# Shaping a minibinder against a STAS-domain protein

The starting design is a helical minibinder of 81 residues, set against a STAS-domain containing protein from Paludisphaera borealis.

Target: MSIATTTPDDPSGRCPVCGAVVVDAANRSCDGCGWLAWFSWEDLGDVQVLKPAGNLLHPEPLQKFLDAFTPRPGSRFVLNLADAQYISSAALAKLLTLRKRLLGQNARIVLRYVHPDLWEVFRVTRLDSYFEVED

Starting binder: MEEFIEILREAGFSDEEIRELMEEGYENEPLYVLILVIAIRRKRAREGEEDPEEEEKFNRKLRKYIEMFQEYIDYILNNDD

The two are predicted to dock like this:
Amino acid sequence: MSIATTTPDDPSGRCPVCGAVVVDAANRSCDGCGWLAWFSWEDLGDVQVLKPAGNLLHPEPLQKFLDAFTPRPGSRFVLNLADAQYISSAALAKLLTLRKRLLGQNARIVLRYVHPDLWEVFRVTRLDSYFEVED
Amino acid sequence: MEEFIEILREAGFSDEEIRELMEEGYENEPLYVLILVIAIRRKRAREGEEDPEEEEKFNRKLRKYIEMFQEYIDYILNNDD
């Protein structure tokens, strides 16, 4: 018997997106959905920060986040895109769903550190009217 | 399809990265193509190596992909998930 004997996980030991037990919290991975390996998350009460750990190629991580996410009414949700240069159309659809849920709770979504080439695509496609940018 | 792969190679993607994108079905991904076309155009402009025929060819492709993407976004915004 060692201190590594299995104990009930506390809330910090479960994936905030899917609720699965996180076996390797130091590795920041979730066997159920992979959420922890794809995003970092900070909840500061009236401000929430989601930071993807790279390009948003697949919609599944965002879908898993959406399945677990409850917007805080009146809050400011920051999407930090500093590590991203690309978002797929399918992942963008999930961001638009996230935007719709936030607006439905009188919350704001704000993008930060948007890569210039990505922002140009938003501008020429008129997506810039749907998202607020903050630097 | 070969045209999309060629665009990815010009942007510096490896064969392995291209293979992964094709397995996920991204070869028809208009937003990805738009980003790459814009990046290539900006690189050419910075280097001063613009061929008017090639620029017009890229502009025609860009307009086509912008139209396809705008139709996709309109569909998403006007329909439930």

All structures and binding effects described here are computed predictions, not laboratory observations.

The binder presents mainly its third and fourth helices. On helix 3, L31, L34, I35 and I38 gather around target V121, while R42 forms salt bridges with target D117 and E120. On helix 4, F69, I73 and L77 cover a hydrophobic patch made of target L92, L96, L127 and Y130. In the loop before helix 3, Y26 hydrogen-bonds to target L57 and H58, and E29 to target S89.

Each variant is made from the best design so far, called the parent, and compared with it.

## 1. Y32M and L34R

With Y32M and L34R in helix 3, predicted binding is unchanged. Binder position 32, previously without a stable partner, now meets target S89, while position 34 trades target V121 for Y86. Binder E24 loses target H58, so gains and losses may cancel. The parent stays.

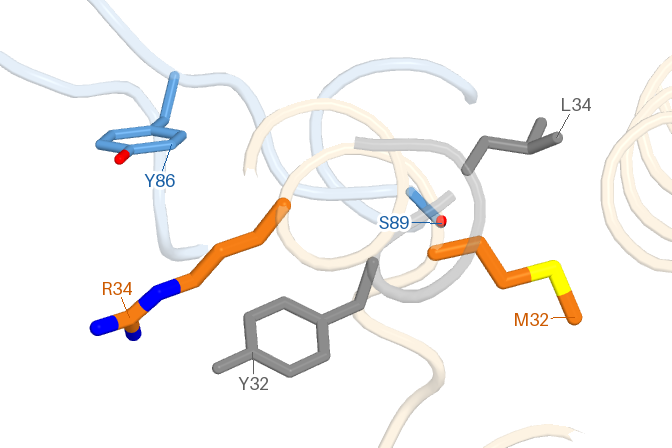
Y32M and L34R near target Y86 and S89, with the old binder overlaid on the new pose, old side chains gray, new ones orange and target residues blue. In every panel, a dashed line is a polar contact in that particular model; some don't hold up in repeat predictions, and the text doesn't count them.

## 2. I38L

The helix 3 replacement I38L leaves computed binding level and is not kept. Leucine rests against target E120 and V121 as isoleucine does, suggesting that either branching pattern fits.

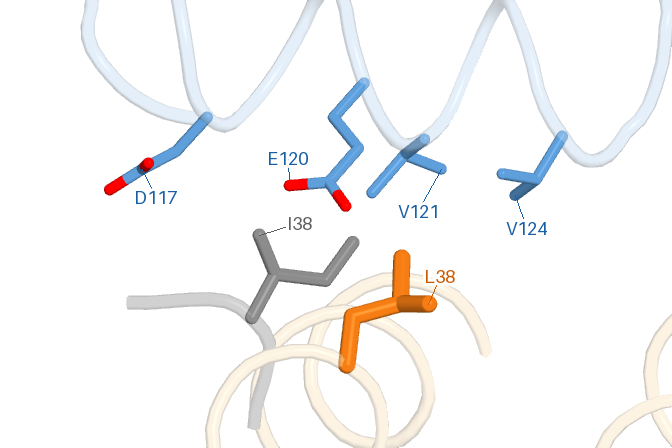
I38L beside target D117, E120, V121 and V124.

## 3. Y32D

Y32D is neutral in the calculation and is set aside. The aspartate hydrogen-bonds to the side chain and backbone of target S89, but the binder shifts and its E29 loses a bond to that same backbone. One carboxylate appears to take over work already done by another.

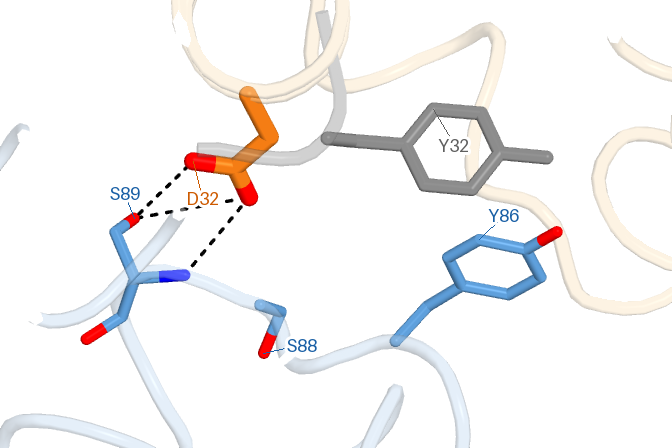
Y32D with target Y86, S88 and S89.

## 4. Y32L and I35Q

When Y32L is paired with I35Q, predicted binding is improved. Binder L32 finds the ring of target Y86. Q35 retains isoleucine's contacts with target Y86 and V121, adds L118, and hydrogen-bonds to the backbone of I87. A glutamine amide suits a loop, where backbone groups are often free to pair. Binder L31 also gains a backbone hydrogen bond to target S89. Neither replacement can be credited alone, and both pass into the new parent.

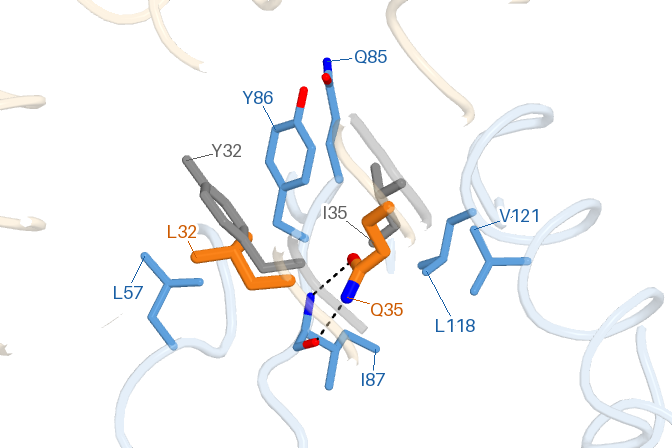
Y32L and I35Q among target Y86, I87, L118 and V121.

## 5. L31E

Computed binding goes down with L31E. In the parent, this helix 3 leucine lies against target S88, S89 and L92. The variant cannot be placed reliably, so its contacts are unknown, though burying a charge beside a leucine is plausibly costly. L31 is retained.

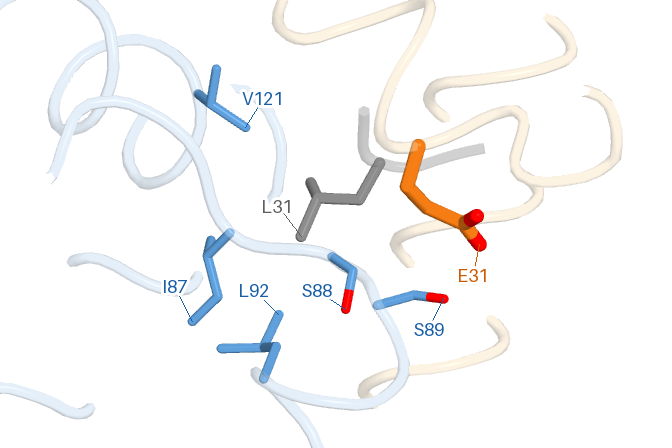
L31E with target I87, S88, S89, L92 and V121.

## 6. L34Y and L77I

The combination of L34Y and L77I is disfavored by the calculation and dropped. On helix 3, tyrosine meets target V124 instead of V121. On helix 4, isoleucine gives up target Y130 and only grazes L127. Binder Y26 also loses target L57. Either replacement could be responsible.

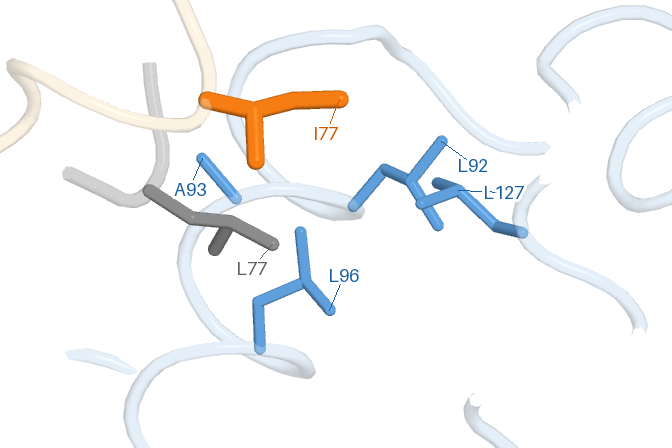
L77I near target L92, A93, L96 and L127, with the old binder overlaid on the new pose.

## 7. A39P

With A39P, the modelled interface improves greatly, and this variant becomes the parent. Alanine only brushes target Y86 and D117, whereas proline sits against D117. Along helix 3, binder L31, L32 and I38 gain contacts with target I87, S88 and V124 respectively, although binder F13 loses target Y86 and binder Y26 loses target L57. Proline lacks a backbone amide hydrogen and usually disturbs helices. Here it may adjust the helix in a way that seats its neighbors better.

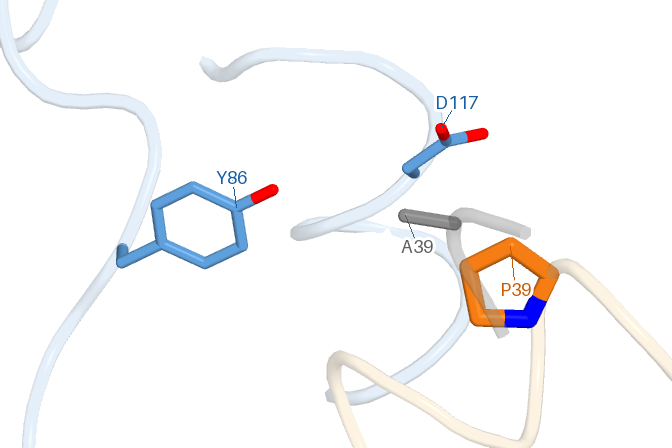
A39P beside target Y86 and D117.

## 8. I66E and L77N

Placing I66E and L77N in helix 4 sharply reduces predicted binding. E66 exchanges contact with target T125 for a salt bridge to R126. N77 leaves target L96 and Y130, and its backbone hydrogen-bonds to K100. Binder Q70 also loses its bond to the target T125 backbone. The new polar links apparently cannot repay the lost packing, and the pair is discarded.

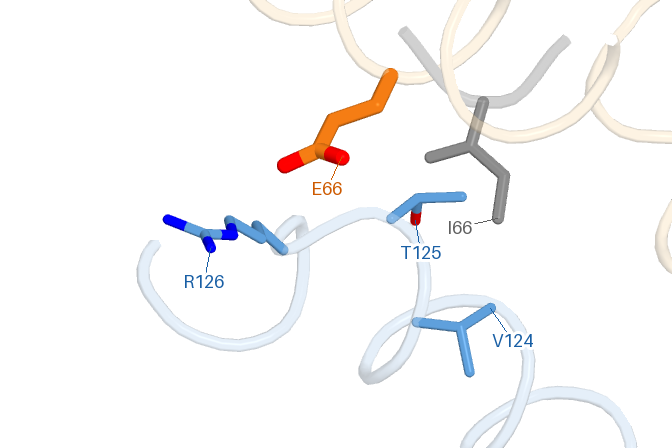
I66E with target V124, T125 and R126.

## 9. F69W

F69W makes the modelled interface deteriorate. The larger helix 4 ring keeps target T125 and reaches S89 and L92, but leaves L127, while binder I73 parts from target L96. Tryptophan may be too bulky for close packing on this patch, so phenylalanine stays.

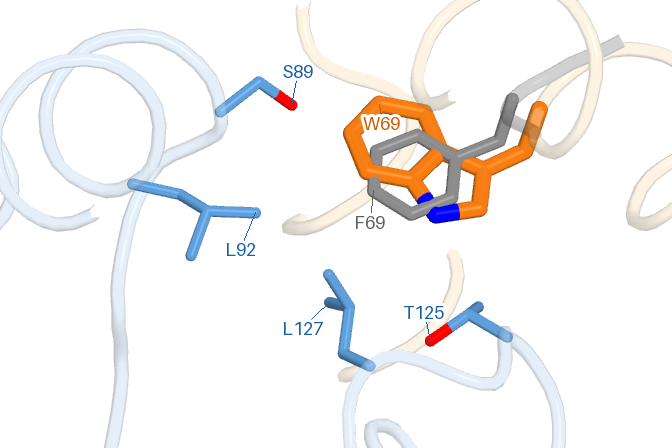
F69W among target S89, L92, T125 and L127.

## 10. Q35I and Y72F

Predicted binding is reduced by Q35I together with Y72F. Isoleucine still touches target Y86, L118 and V121, but its side chain cannot hydrogen-bond to the I87 backbone. On helix 4, F72 leans on target S89, which tyrosine only skims. The result is consistent with a useful glutamine bond, without isolating it. Neither replacement is kept.

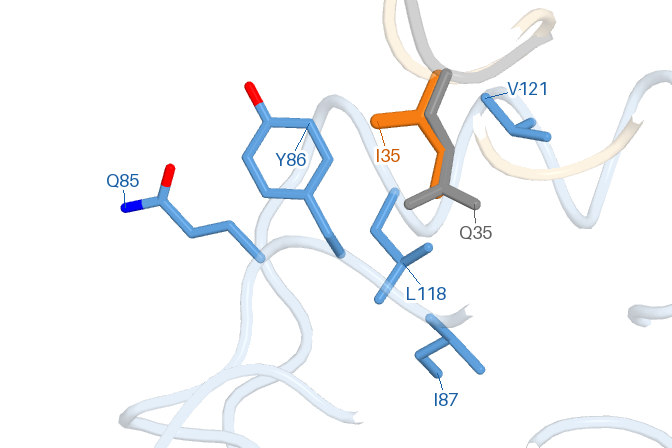
Q35I with target Y86, I87, L118 and V121.

## 11. K43R

K43R has no appreciable effect on computed binding. Both side chains are positively charged, and neither engages the target consistently from this helix 3 position. The parent stands.

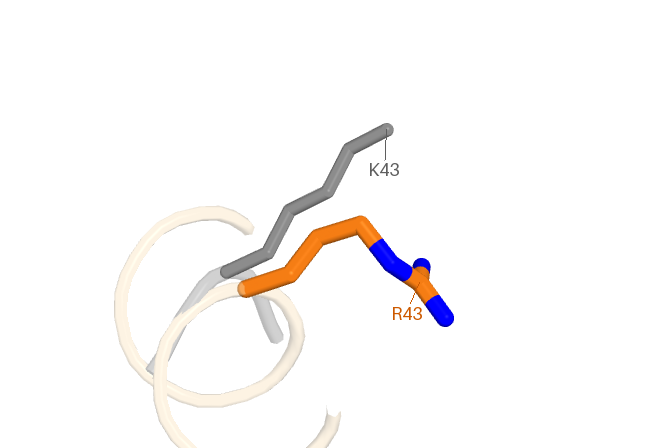
K43R, with no target residue near enough to draw.

## 12. L34E and Q70Y

L34E with Q70Y is strongly disfavored by the calculation and is not adopted. In the parent, L34 lightly touches target V121 and T125, and Q70 hydrogen-bonds to the T125 backbone. No dependable arrangement emerges for the variant. Losing that bond and bringing a charge near a nonpolar surface are both possible causes, but the contacts cannot decide.

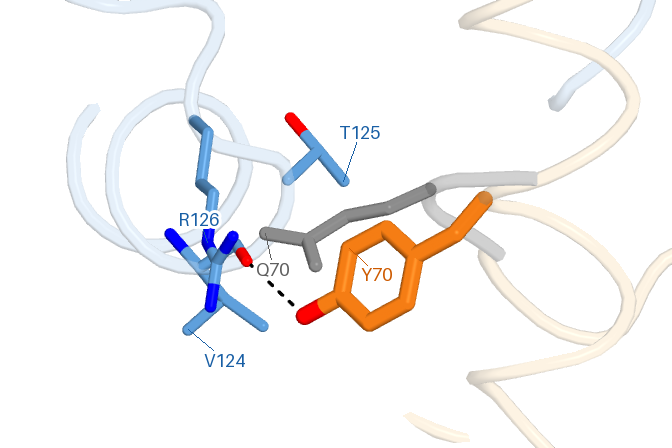
Q70Y near target V124, T125 and R126.

## 13. I66V

After I66V, predicted binding is unchanged. Valine still reaches target T125, so isoleucine's extra carbon seems dispensable. The parent keeps I66.

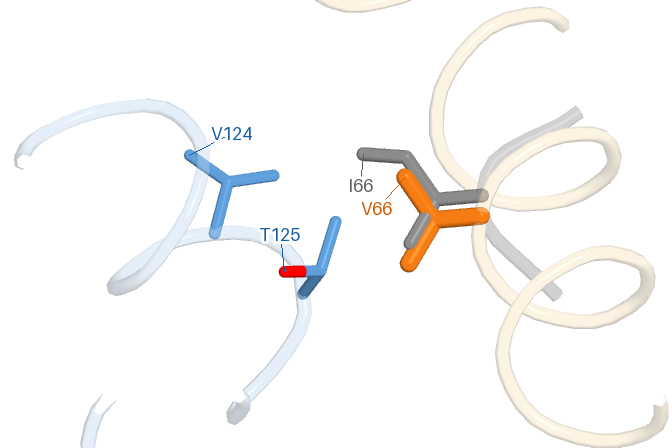
I66V beside target V124 and T125.

## 14. D81N

Computed binding holds steady with D81N, which is not carried forward. This last binder residue goes from having no lasting contact to brushing target T97 and K100, probably too lightly to matter.

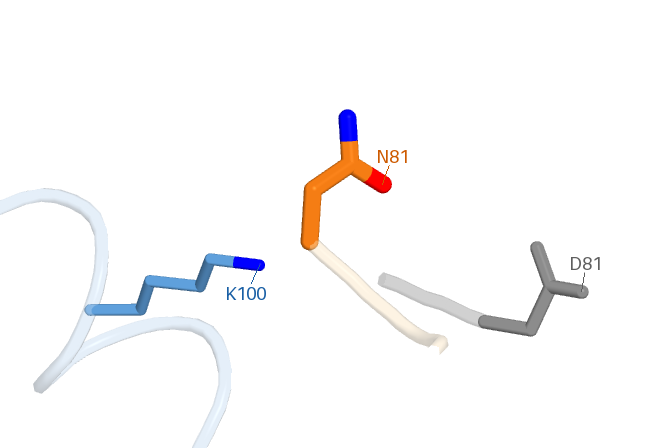
D81N near target K100, with the old binder overlaid on the new pose.

## 15. R41H and F69M

With R41H and F69M, computed binding goes down. Position 41 on helix 3 has no regular target partner in either form. M69 keeps target T125 but loses L127, and binder I38 separates from target V121 and V124. Removal of the aromatic ring is the more direct explanation, although an indirect effect of H41 remains possible. Both are dropped.

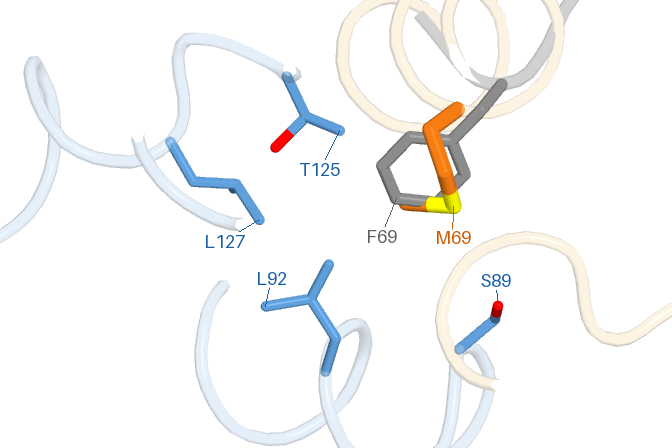
F69M among target S89, L92, T125 and L127.

## 16. E29P and R41H

Combining E29P with R41H causes the modelled interface to deteriorate markedly. The loop glutamate lies against target S88 and S89 and bonds to both the side chain and backbone of S89. Proline bonds to S89 only through its own backbone, and binder L31, L32 and I38 all lose contacts. H41 again has no stable partner. A weakened loop anchor is a reasonable inference, though the replacements are not separated. The parent is retained.

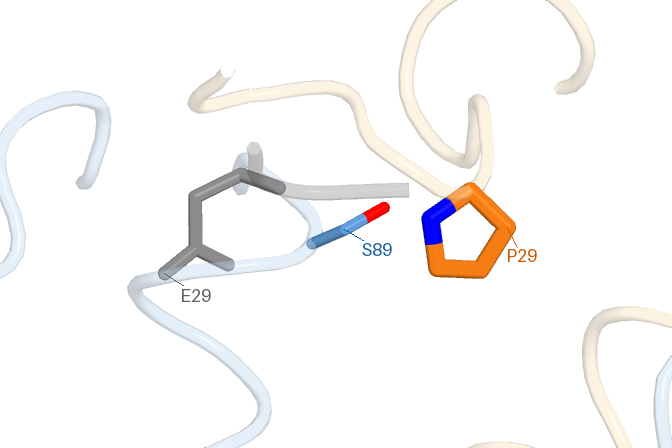
E29P at target S89, with the old binder overlaid on the new pose.

## 17. I73V

I73V is neither favored nor disfavored by the calculation, and is not kept. The shorter helix 4 side chain holds target L127 but loses L96. Binder Y72 gains a hydrogen bond to the target S89 backbone, which may compensate.

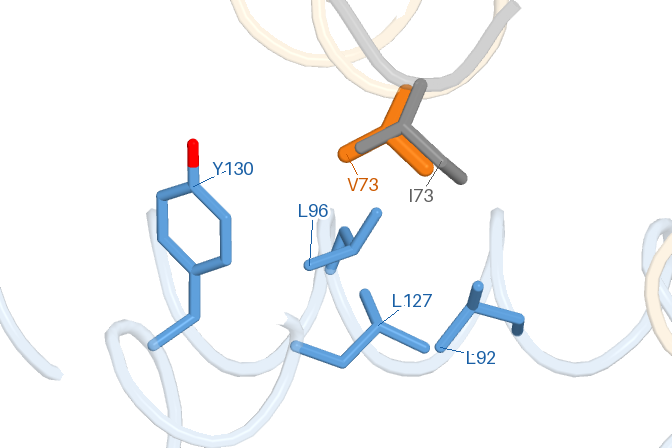
I73V with target L92, L96, L127 and Y130.

## The final design and what the target asks for

The best design is variant 7, which carries Y32L, I35Q and A39P. Its predicted binding is greatly improved over that of the starting design.

Final binder: MEEFIEILREAGFSDEEIRELMEEGYENEPLLVLQLVIPIRRKRAREGEEDPEEEEKFNRKLRKYIEMFQEYIDYILNNDD

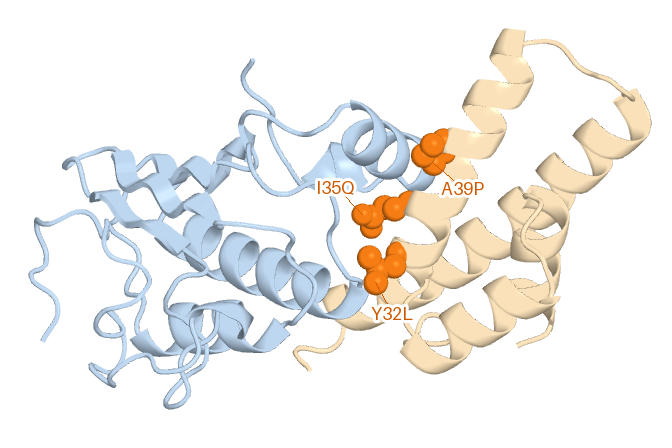
The final complex, with the target pale blue, the binder pale orange, and the side chains from Y32L, I35Q and A39P as orange spheres.

Along the target's Y86 to S89 segment, the predictions favor hydrogen-bond partners set among nonpolar side chains. Binder E29 bonds to target S89 and binder Q35 to the target I87 backbone, with leucines at binder positions 31 and 32 between them. Against the target helix bearing D117 to V124, the favored design offers an aliphatic residue at 38 and proline at 39, the only replacement to improve predicted binding by itself. Binder R42 pairs with target E120, though no variant tests it.

On helix 4, the predictions favor hydrophobic cover for target L96, L127 and Y130: phenylalanine at 69, isoleucine or valine at 73, and leucine at 77. Target T125 is met by isoleucine or valine at 66 and a hydrogen-bonding glutamine at 70.

The calculations argue directly against glutamate at binder position 31 and tryptophan at 69. With less certainty, because the replacements come in pairs, they disfavor removing the hydrogen-bonding side chains at 29, 35 and 70, putting glutamate or tyrosine at 34, or making 66 and 77 polar. A new salt bridge or hydrogen bond does not ensure better predicted binding, and should be weighed against the contacts it displaces.